Scientist: The site on this target, a GAF domain-containing protein from Bacillaceae, mixes greasy helical side chains with polar, positively charged loops. How does a 67-residue minibinder satisfy both?

The target is: MNIDILTNLNLRTSSDFSAIAIVDPIHHQIRWRDAVGSINQRYKGMRKMYGSGIIGAVVRHGRLIVIDESVSDAEEKRLQSPIMLAENLYSAIATTIVVNQEAIGGLLVGSRSKRTYLSEDIEYVLEKAKELGLLIENENKSRN

The starting binder is: MSEQEELVEMLLRAGDDAGYSLALAMDGDPDEDLPDATPAERRLIELARTDPAEFERVLREWLRRIR

A model of the two together, with the target as the first chain:
Amino acid sequence: MNIDILTNLNLRTSSDFSAIAIVDPIHHQIRWRDAVGSINQRYKGMRKMYGSGIIGAVVRHGRLIVIDESVSDAEEKRLQSPIMLAENLYSAIATTIVVNQEAIGGLLVGSRSKRTYLSEDIEYVLEKAKELGLLIENENKSRN
Amino acid sequence: MSEQEELVEMLLRAGDDAGYSLALAMDGDPDEDLPDATPAERRLIELARTDPAEFERVLREWLRRIR
Repeated sequence: MNIDILTNLNLRTSSDFSAIAIVDPIHHQIRWRDAVGSINQRYKGMRKMYGSGIIGAVVRHGRLIVIDESVSDAEEKRLQSPIMLAENLYSAIATTIVVNQEAIGGLLVGSRSKRTYLSEDIEYVLEKAKELGLLIENENKSRN
Repeated sequence: MSEQEELVEMLLRAGDDAGYSLALAMDGDPDEDLPDATPAERRLIELARTDPAEFERVLREWLRRIR
């Protein structure tokens, strides 16, 4: 289910990597949970301090972040984004995943090439972030 | 060979894992991450803590070399 959405994100935005990160407020961390197109499985071991990295930034600001060729300081922003370095991403879109008006995590989509994302790419990512929020909420209910 | 040159060569030999090793050093918790870190990753974690400017020079040189 989440993997299908991530696969479609890569196909529809012509991207190489997509992943879901989840906020752990108890440990003040953001952890990567699911990914499609990863180089290996090491993304699972990445634990971000709660305000750092690209997912921390979108959660903190409440606005999506695009790092691509349309941004004049894209390389500097890339260097400040550990997942982009780890997965060799040169372009990315990141946004929050929200459930019941609370940011529970983030969605990242990225390309291993230098490119510029289109408005329709961004809109698709935002739409899928909402869909993922609903799926994650339903998964939590089913565990009971 | 300088420490910078050694670390960059280690990262080049690590191939696809180099970015993950750098990411661990940038954003990890040394107390939590050191027990599981490779020897190369331990050197990077320590450098990032004790000499952030030199860590950045290593990162940027590695990026230049893989371009």

Colleague: All the structures and binding effects here come from computation, and none from measurement. At the start, the binder's second helix presents Asp17, Tyr20, Ala23, Met26 and Asp27, while Leu59 and Leu63 on its fourth helix rest against the target's Leu79. This design is our first baseline.

Scientist: What does Met26Glu + Asp27Asn do on the second helix?

Colleague: It ranks far lower, and the baseline stays. Met26 originally lies against the target's Pro82 and Leu85, and Asp27 against its Lys48 and Pro82. After the swaps, no reliable binding arrangement emerges. A charge on that greasy patch is plausibly costly, but the two effects can't be separated.

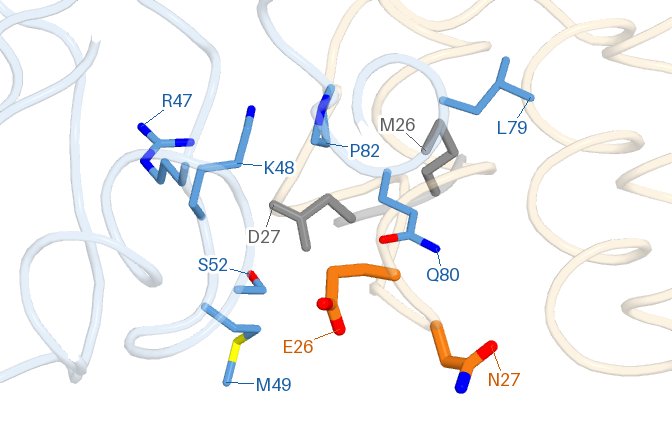
Met26Glu + Asp27Asn overlaid on the baseline pose near the target's Lys48 and Pro82, with old side chains gray, new ones orange and target residues blue. The close-ups each come from a single predicted structure, whose polar contacts are dashed; the description keeps to bonds found in a majority of the models.

Scientist: And Arg49His, on the third helix?

Colleague: The ranking hardly moves, so it isn't kept. Neither side chain consistently reaches the target, although the binder's Ala23 picks up contact with the target's Ala86.

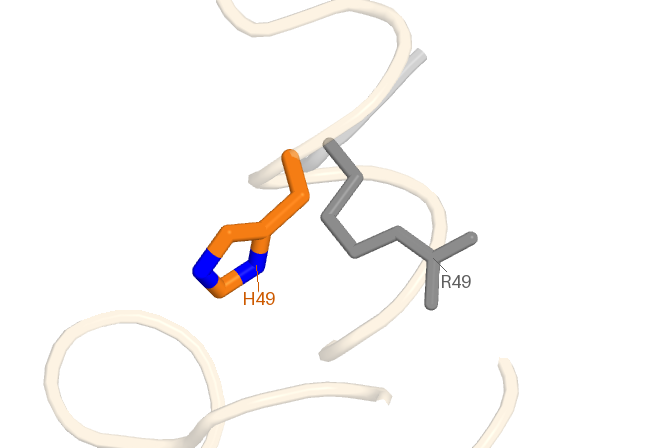
Arg49His, with no target residue near enough to draw.

Scientist: What about Tyr20Asp, on the second helix?

Colleague: That is predicted to weaken binding greatly and is dropped. Tyr20 nestles among the target's Asn40, Arg42, Tyr43, Met46, Ala86 and Glu87, hydrogen bonding to Glu87 and the Tyr43 backbone. With aspartate, the complex becomes too uncertain to interpret. The short side chain probably can't replace tyrosine's reach.

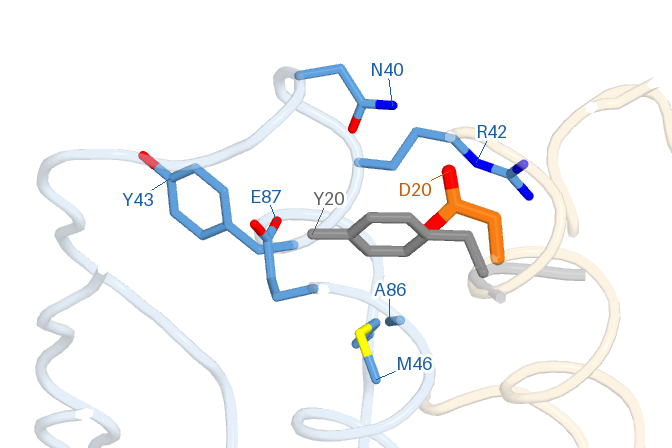
Tyr20Asp overlaid on the baseline pose beside the target's Asn40, Arg42, Tyr43 and Glu87.

Scientist: How does Met26His + Asp27Glu fare?

Colleague: It ranks lower, leaving the baseline in place. Glu27 keeps aspartate's partners and adds the target's Met46. His26 still meets the target's Pro82 but loses Leu85, which the binder's Leu59 also releases. A stiff, polar ring may cover this patch less well than flexible methionine, though neither swap is isolated.

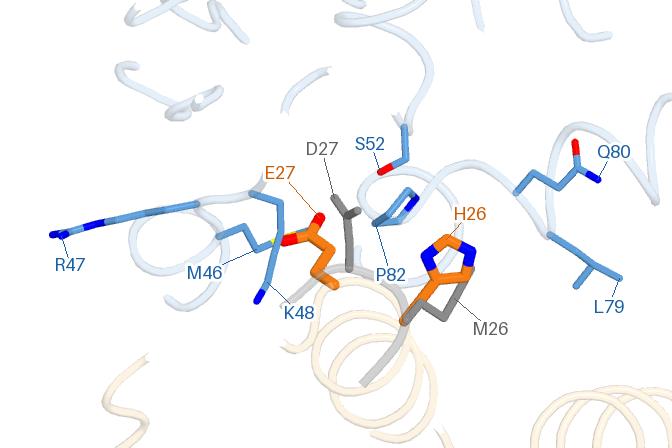
Met26His + Asp27Glu near the target's Met46, Lys48 and Pro82.

Scientist: Suppose we take Tyr20Phe + Pro52Asn?

Colleague: The design ranks far lower and is set aside. It has no dependable docked structure to inspect. Phenylalanine lacks the hydroxyl that tyrosine uses for side-chain hydrogen bonds, which may matter beside a polar loop. The binder's Pro52 has no lasting target contact, but replacing it could affect the fourth helix.

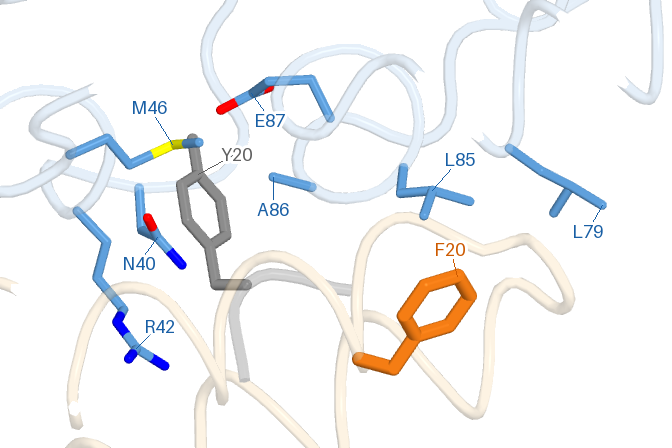
Tyr20Phe overlaid on the baseline pose among the target's Asn40, Arg42, Ala86 and Glu87.

Scientist: What happens with Asp16Asn + Leu63Ala?

Colleague: This pair ranks higher and becomes the baseline. Binder residue 16, in a loop, only grazes the target's Ile39 and Asn88 either way, and no longer brushes Ala86. Ala63 keeps leucine's contact with the target's Leu79. Meanwhile, the binder's Asp17 loses its hydrogen bond to the target's Asn40, and Tyr20 loses its Glu87 bond and Tyr43 packing. These contacts don't explain the gain.

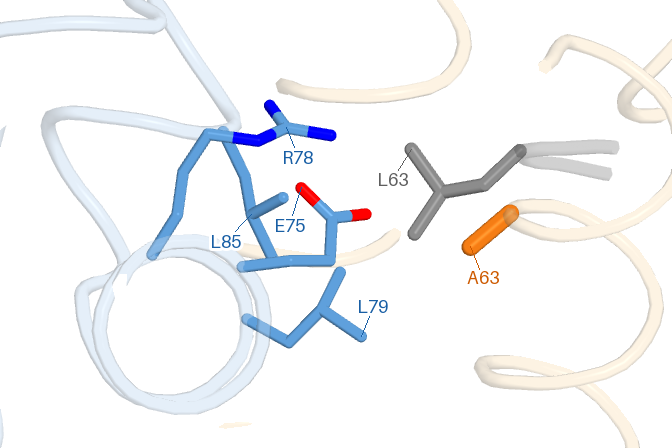
Leu63Ala near the target's Glu75, Leu79 and Leu85.

Scientist: From there, what does Tyr20Phe + Met26Glu give?

Colleague: Predicted binding weakens sharply, so neither swap stays. In this baseline, Tyr20 hydrogen bonds to the target's Arg42 backbone and packs against Arg42, Met46 and Ala86, while Met26 covers its Gln80, Pro82 and Leu85. The variant can't be placed with confidence. Losing the hydroxyl and putting charge on the patch could both contribute.

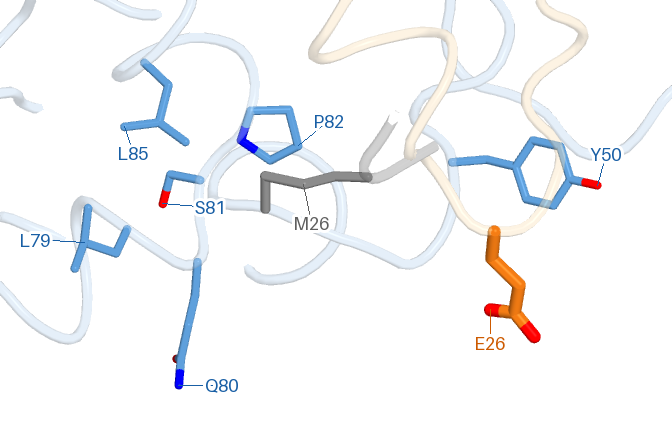
Met26Glu overlaid on the baseline pose by the target's Gln80, Pro82 and Leu85.

Scientist: And Tyr20Ala + Leu59Ala?

Colleague: It ranks lower and isn't carried forward. Ala20 gives up the bond to the target's Arg42 backbone and merely skims Asn40, Leu85 and Ala86. Ala59 scarcely reaches the target's Leu79, where leucine rests firmly. Methyl groups seem too short here, though the blame can't be divided.

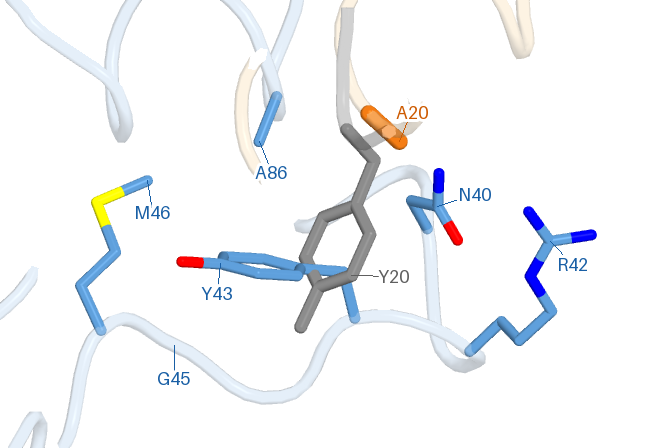
Tyr20Ala near the target's Asn40, Arg42, Met46 and Ala86.

Scientist: How about Asp27Glu + Arg67Lys?

Colleague: It ranks level with the baseline, which stays. Asp27 lies against the target's Lys48 and Met49, while Glu27 keeps only Met49. At the binder's tail, a faint contact with the target's Lys114 gives way to one with Glu75, and the binder's Asp17 regains its bond to Asn40. Both swaps preserve charge, which may be why so little changes.

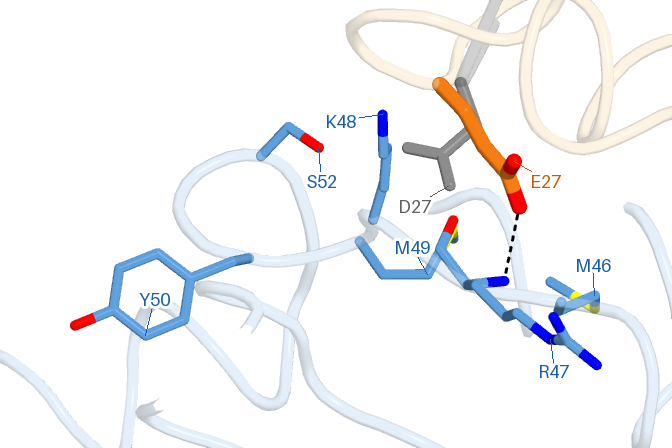
Asp27Glu beside the target's Lys48 and Met49.

Scientist: What does Gly19Ile do on the second helix?

Colleague: It is predicted to weaken binding severely and is discarded. Gly19 sits just within reach of the target's Leu85 and Ala86, and isoleucine leaves no credible pose. Although those neighbors are hydrophobic, there is probably no room for a branched side chain.

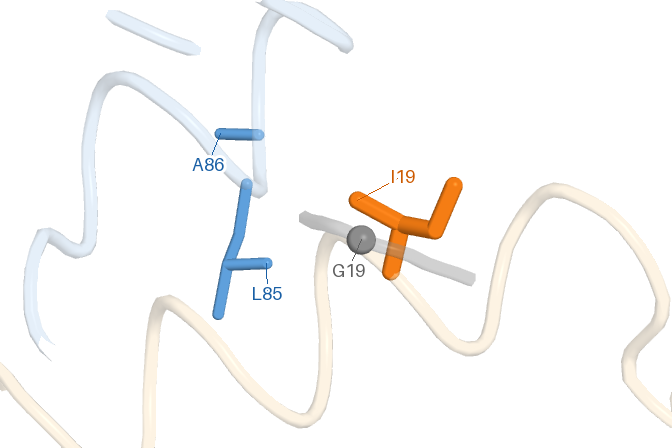
Gly19Ile next to the target's Leu85 and Ala86.

Scientist: And Ala23Glu + Asp27Tyr on that helix?

Colleague: That design ranks far lower, so the baseline holds. Ala23 normally fits against the target's Pro82 and Ala86, and Asp27 against its Lys48 and Met49. Now the binder shifts. Glu23 forms a salt bridge with the target's Lys48 and a hydrogen bond to the Met49 backbone, while Tyr27 meets Ser52 and Gly53 and bonds to the Gln80 backbone. However, the binder's Met26 comes off Pro82 and Leu85. The new polar contacts apparently can't make up for the lost hydrophobic seating.

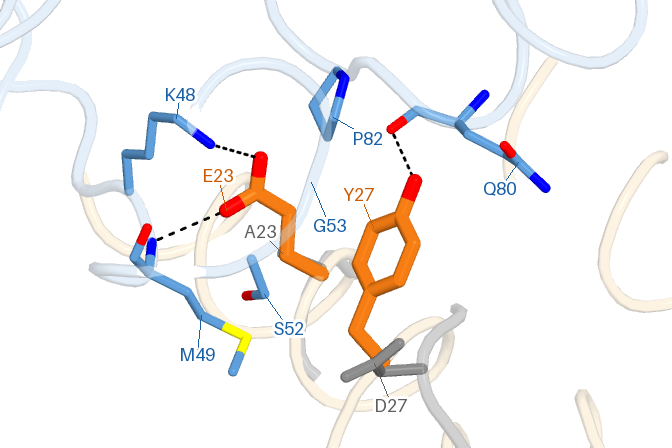
Ala23Glu + Asp27Tyr near the target's Lys48, Met49, Gln80 and Pro82, with the old binder overlaid on the new pose.

Scientist: Where does Tyr20Asp + Ser21Val land?

Colleague: It ranks lower and isn't kept. Asp20 trades tyrosine's packing and Arg42 backbone bond for a hydrogen bond to the target's Asn40. Val21 just brushes the target's Arg42, where serine has no regular contact. The binder's Leu24 and Asp27 gain Tyr43 and Pro82 respectively, but Met26 loses Leu85. Again, aspartate looks too short to engage the loop fully.

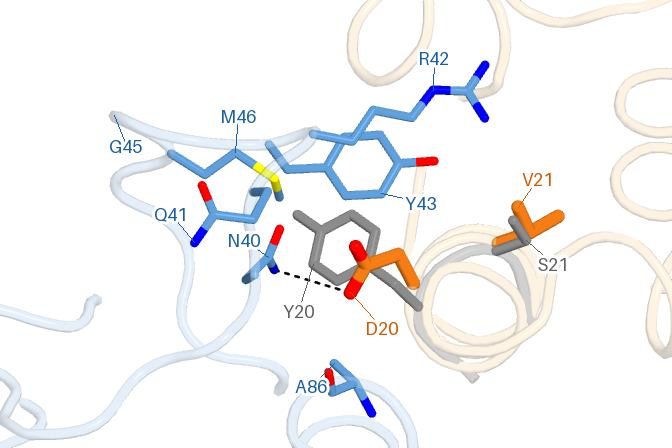
Tyr20Asp + Ser21Val near the target's Asn40, Arg42 and Tyr43.

Scientist: What about Leu59Lys, on the fourth helix?

Colleague: It is predicted to strengthen binding and becomes the baseline. Like leucine, lysine packs against the target's Leu79, but it also hydrogen bonds to that residue's backbone. The binder's Glu56 gains a bond to the target's Gln80, and Asp27 gains contact with Pro82. Lysine likely suits this spot because it combines a greasy stem with a hydrogen-bonding tip.

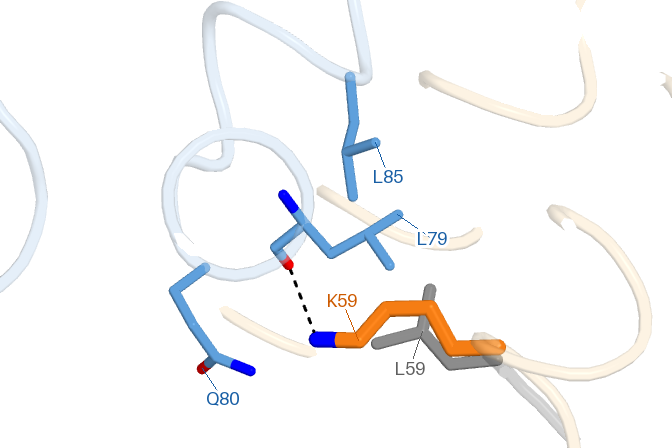
Leu59Lys beside the target's Leu79, Gln80 and Leu85.

Scientist: How does Asp27Met + Arg49His compare with that?

Colleague: It ranks about the same, so the baseline stands. Asp27 here touches the target's Pro82 and forms a salt bridge with Lys48. Methionine loses the charge pairing, but touches both residues and adds the target's Met46. Binder position 49 again makes no persistent contact.

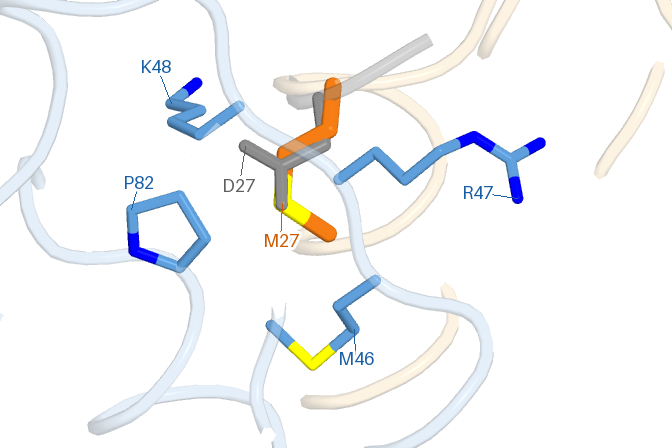
Asp27Met near the target's Met46, Lys48 and Pro82.

Scientist: And Asp27Met alone?

Colleague: Predicted binding is essentially unchanged, and the swap isn't adopted. Met27 leaves the target's Lys48 and lies against its Met46, Met49 and Pro82. Hydrophobic packing seems to compensate for the salt bridge.

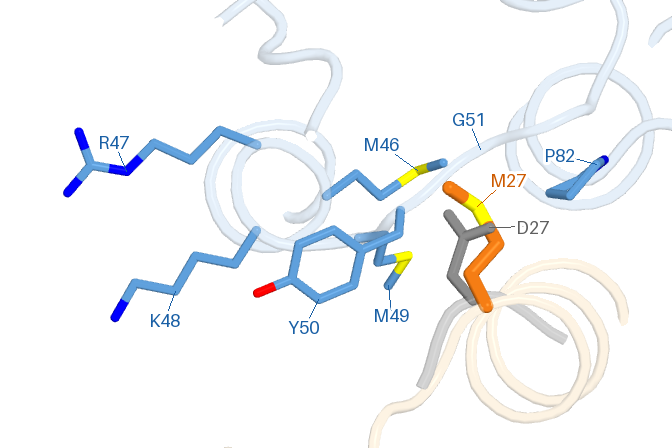
Asp27Met among the target's Met46, Lys48, Met49 and Pro82.

Scientist: What comes of Tyr20Glu + Glu46Ala?

Colleague: The pair ranks higher and becomes the baseline. Tyr20 packs against the target's Arg42, Met46 and Ala86. Glu20 instead lies along Asn40 and Arg42, forms a salt bridge with Arg42, and hydrogen bonds to the backbones of Gln41, Arg42 and Tyr43. Being one carbon longer than aspartate may let it reach those backbone NH groups. The binder's Ala23 and Asp27 also gain contacts with the target's Tyr43, and Leu24 with its Met46. Binder position 46, on the third helix, has no stable contact before or after, but its contribution can't be excluded.

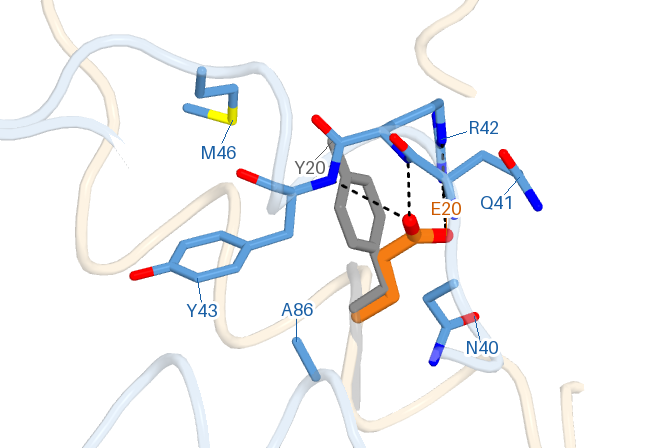
Tyr20Glu beside the target's Asn40, Gln41, Arg42 and Tyr43.

Scientist: Which design is best overall?

Colleague: The one carrying Asp16Asn + Tyr20Glu + Glu46Ala + Leu59Lys + Leu63Ala. It ranks far higher than the start, and its interface is predicted with confidence.

Its sequence is: MSEQEELVEMLLRAGNDAGESLALAMDGDPDEDLPDATPAERRLIALARTDPAEFERVKREWARRIR

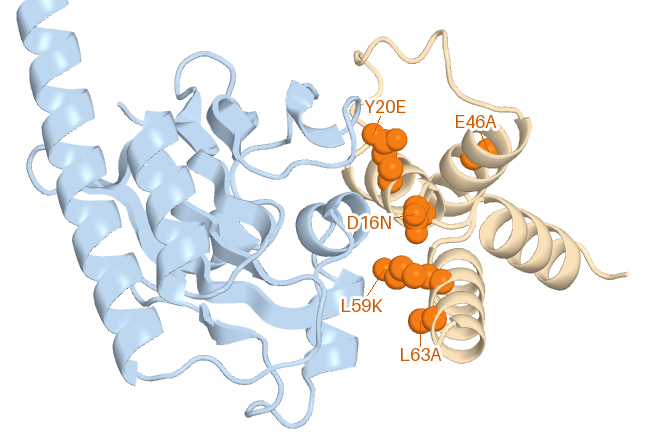
The final complex, with the target pale blue, the binder pale orange and side chains that differ from the start as orange spheres.

Scientist: So what does this target want from a binder?

Colleague: The predictions favor a side chain at binder position 20 that reaches and hydrogen bonds to the target's Asn40 to Tyr43 stretch. Glutamate does so in the best design, with the binder's Asp36 and Glu41 also pairing with the target's Arg42. Designs with aspartate, alanine or phenylalanine there rank lower.

Around the target's Pro82, Leu85 and Ala86, they favor a close, nonpolar fit from the binder's Gly19, Ala23 and Met26, with Leu24 against the target's Tyr43 and Met46, and Trp62 against Leu85. Beside the target's Leu79, they favor lysine's long stem and polar tip at binder position 59, while alanine suffices at 63. Binder position 27 tolerates aspartate, glutamate or methionine.

They disfavor bulk at binder position 19 and, judging only from paired swaps, a large charged residue at 23 or a polar one at 26.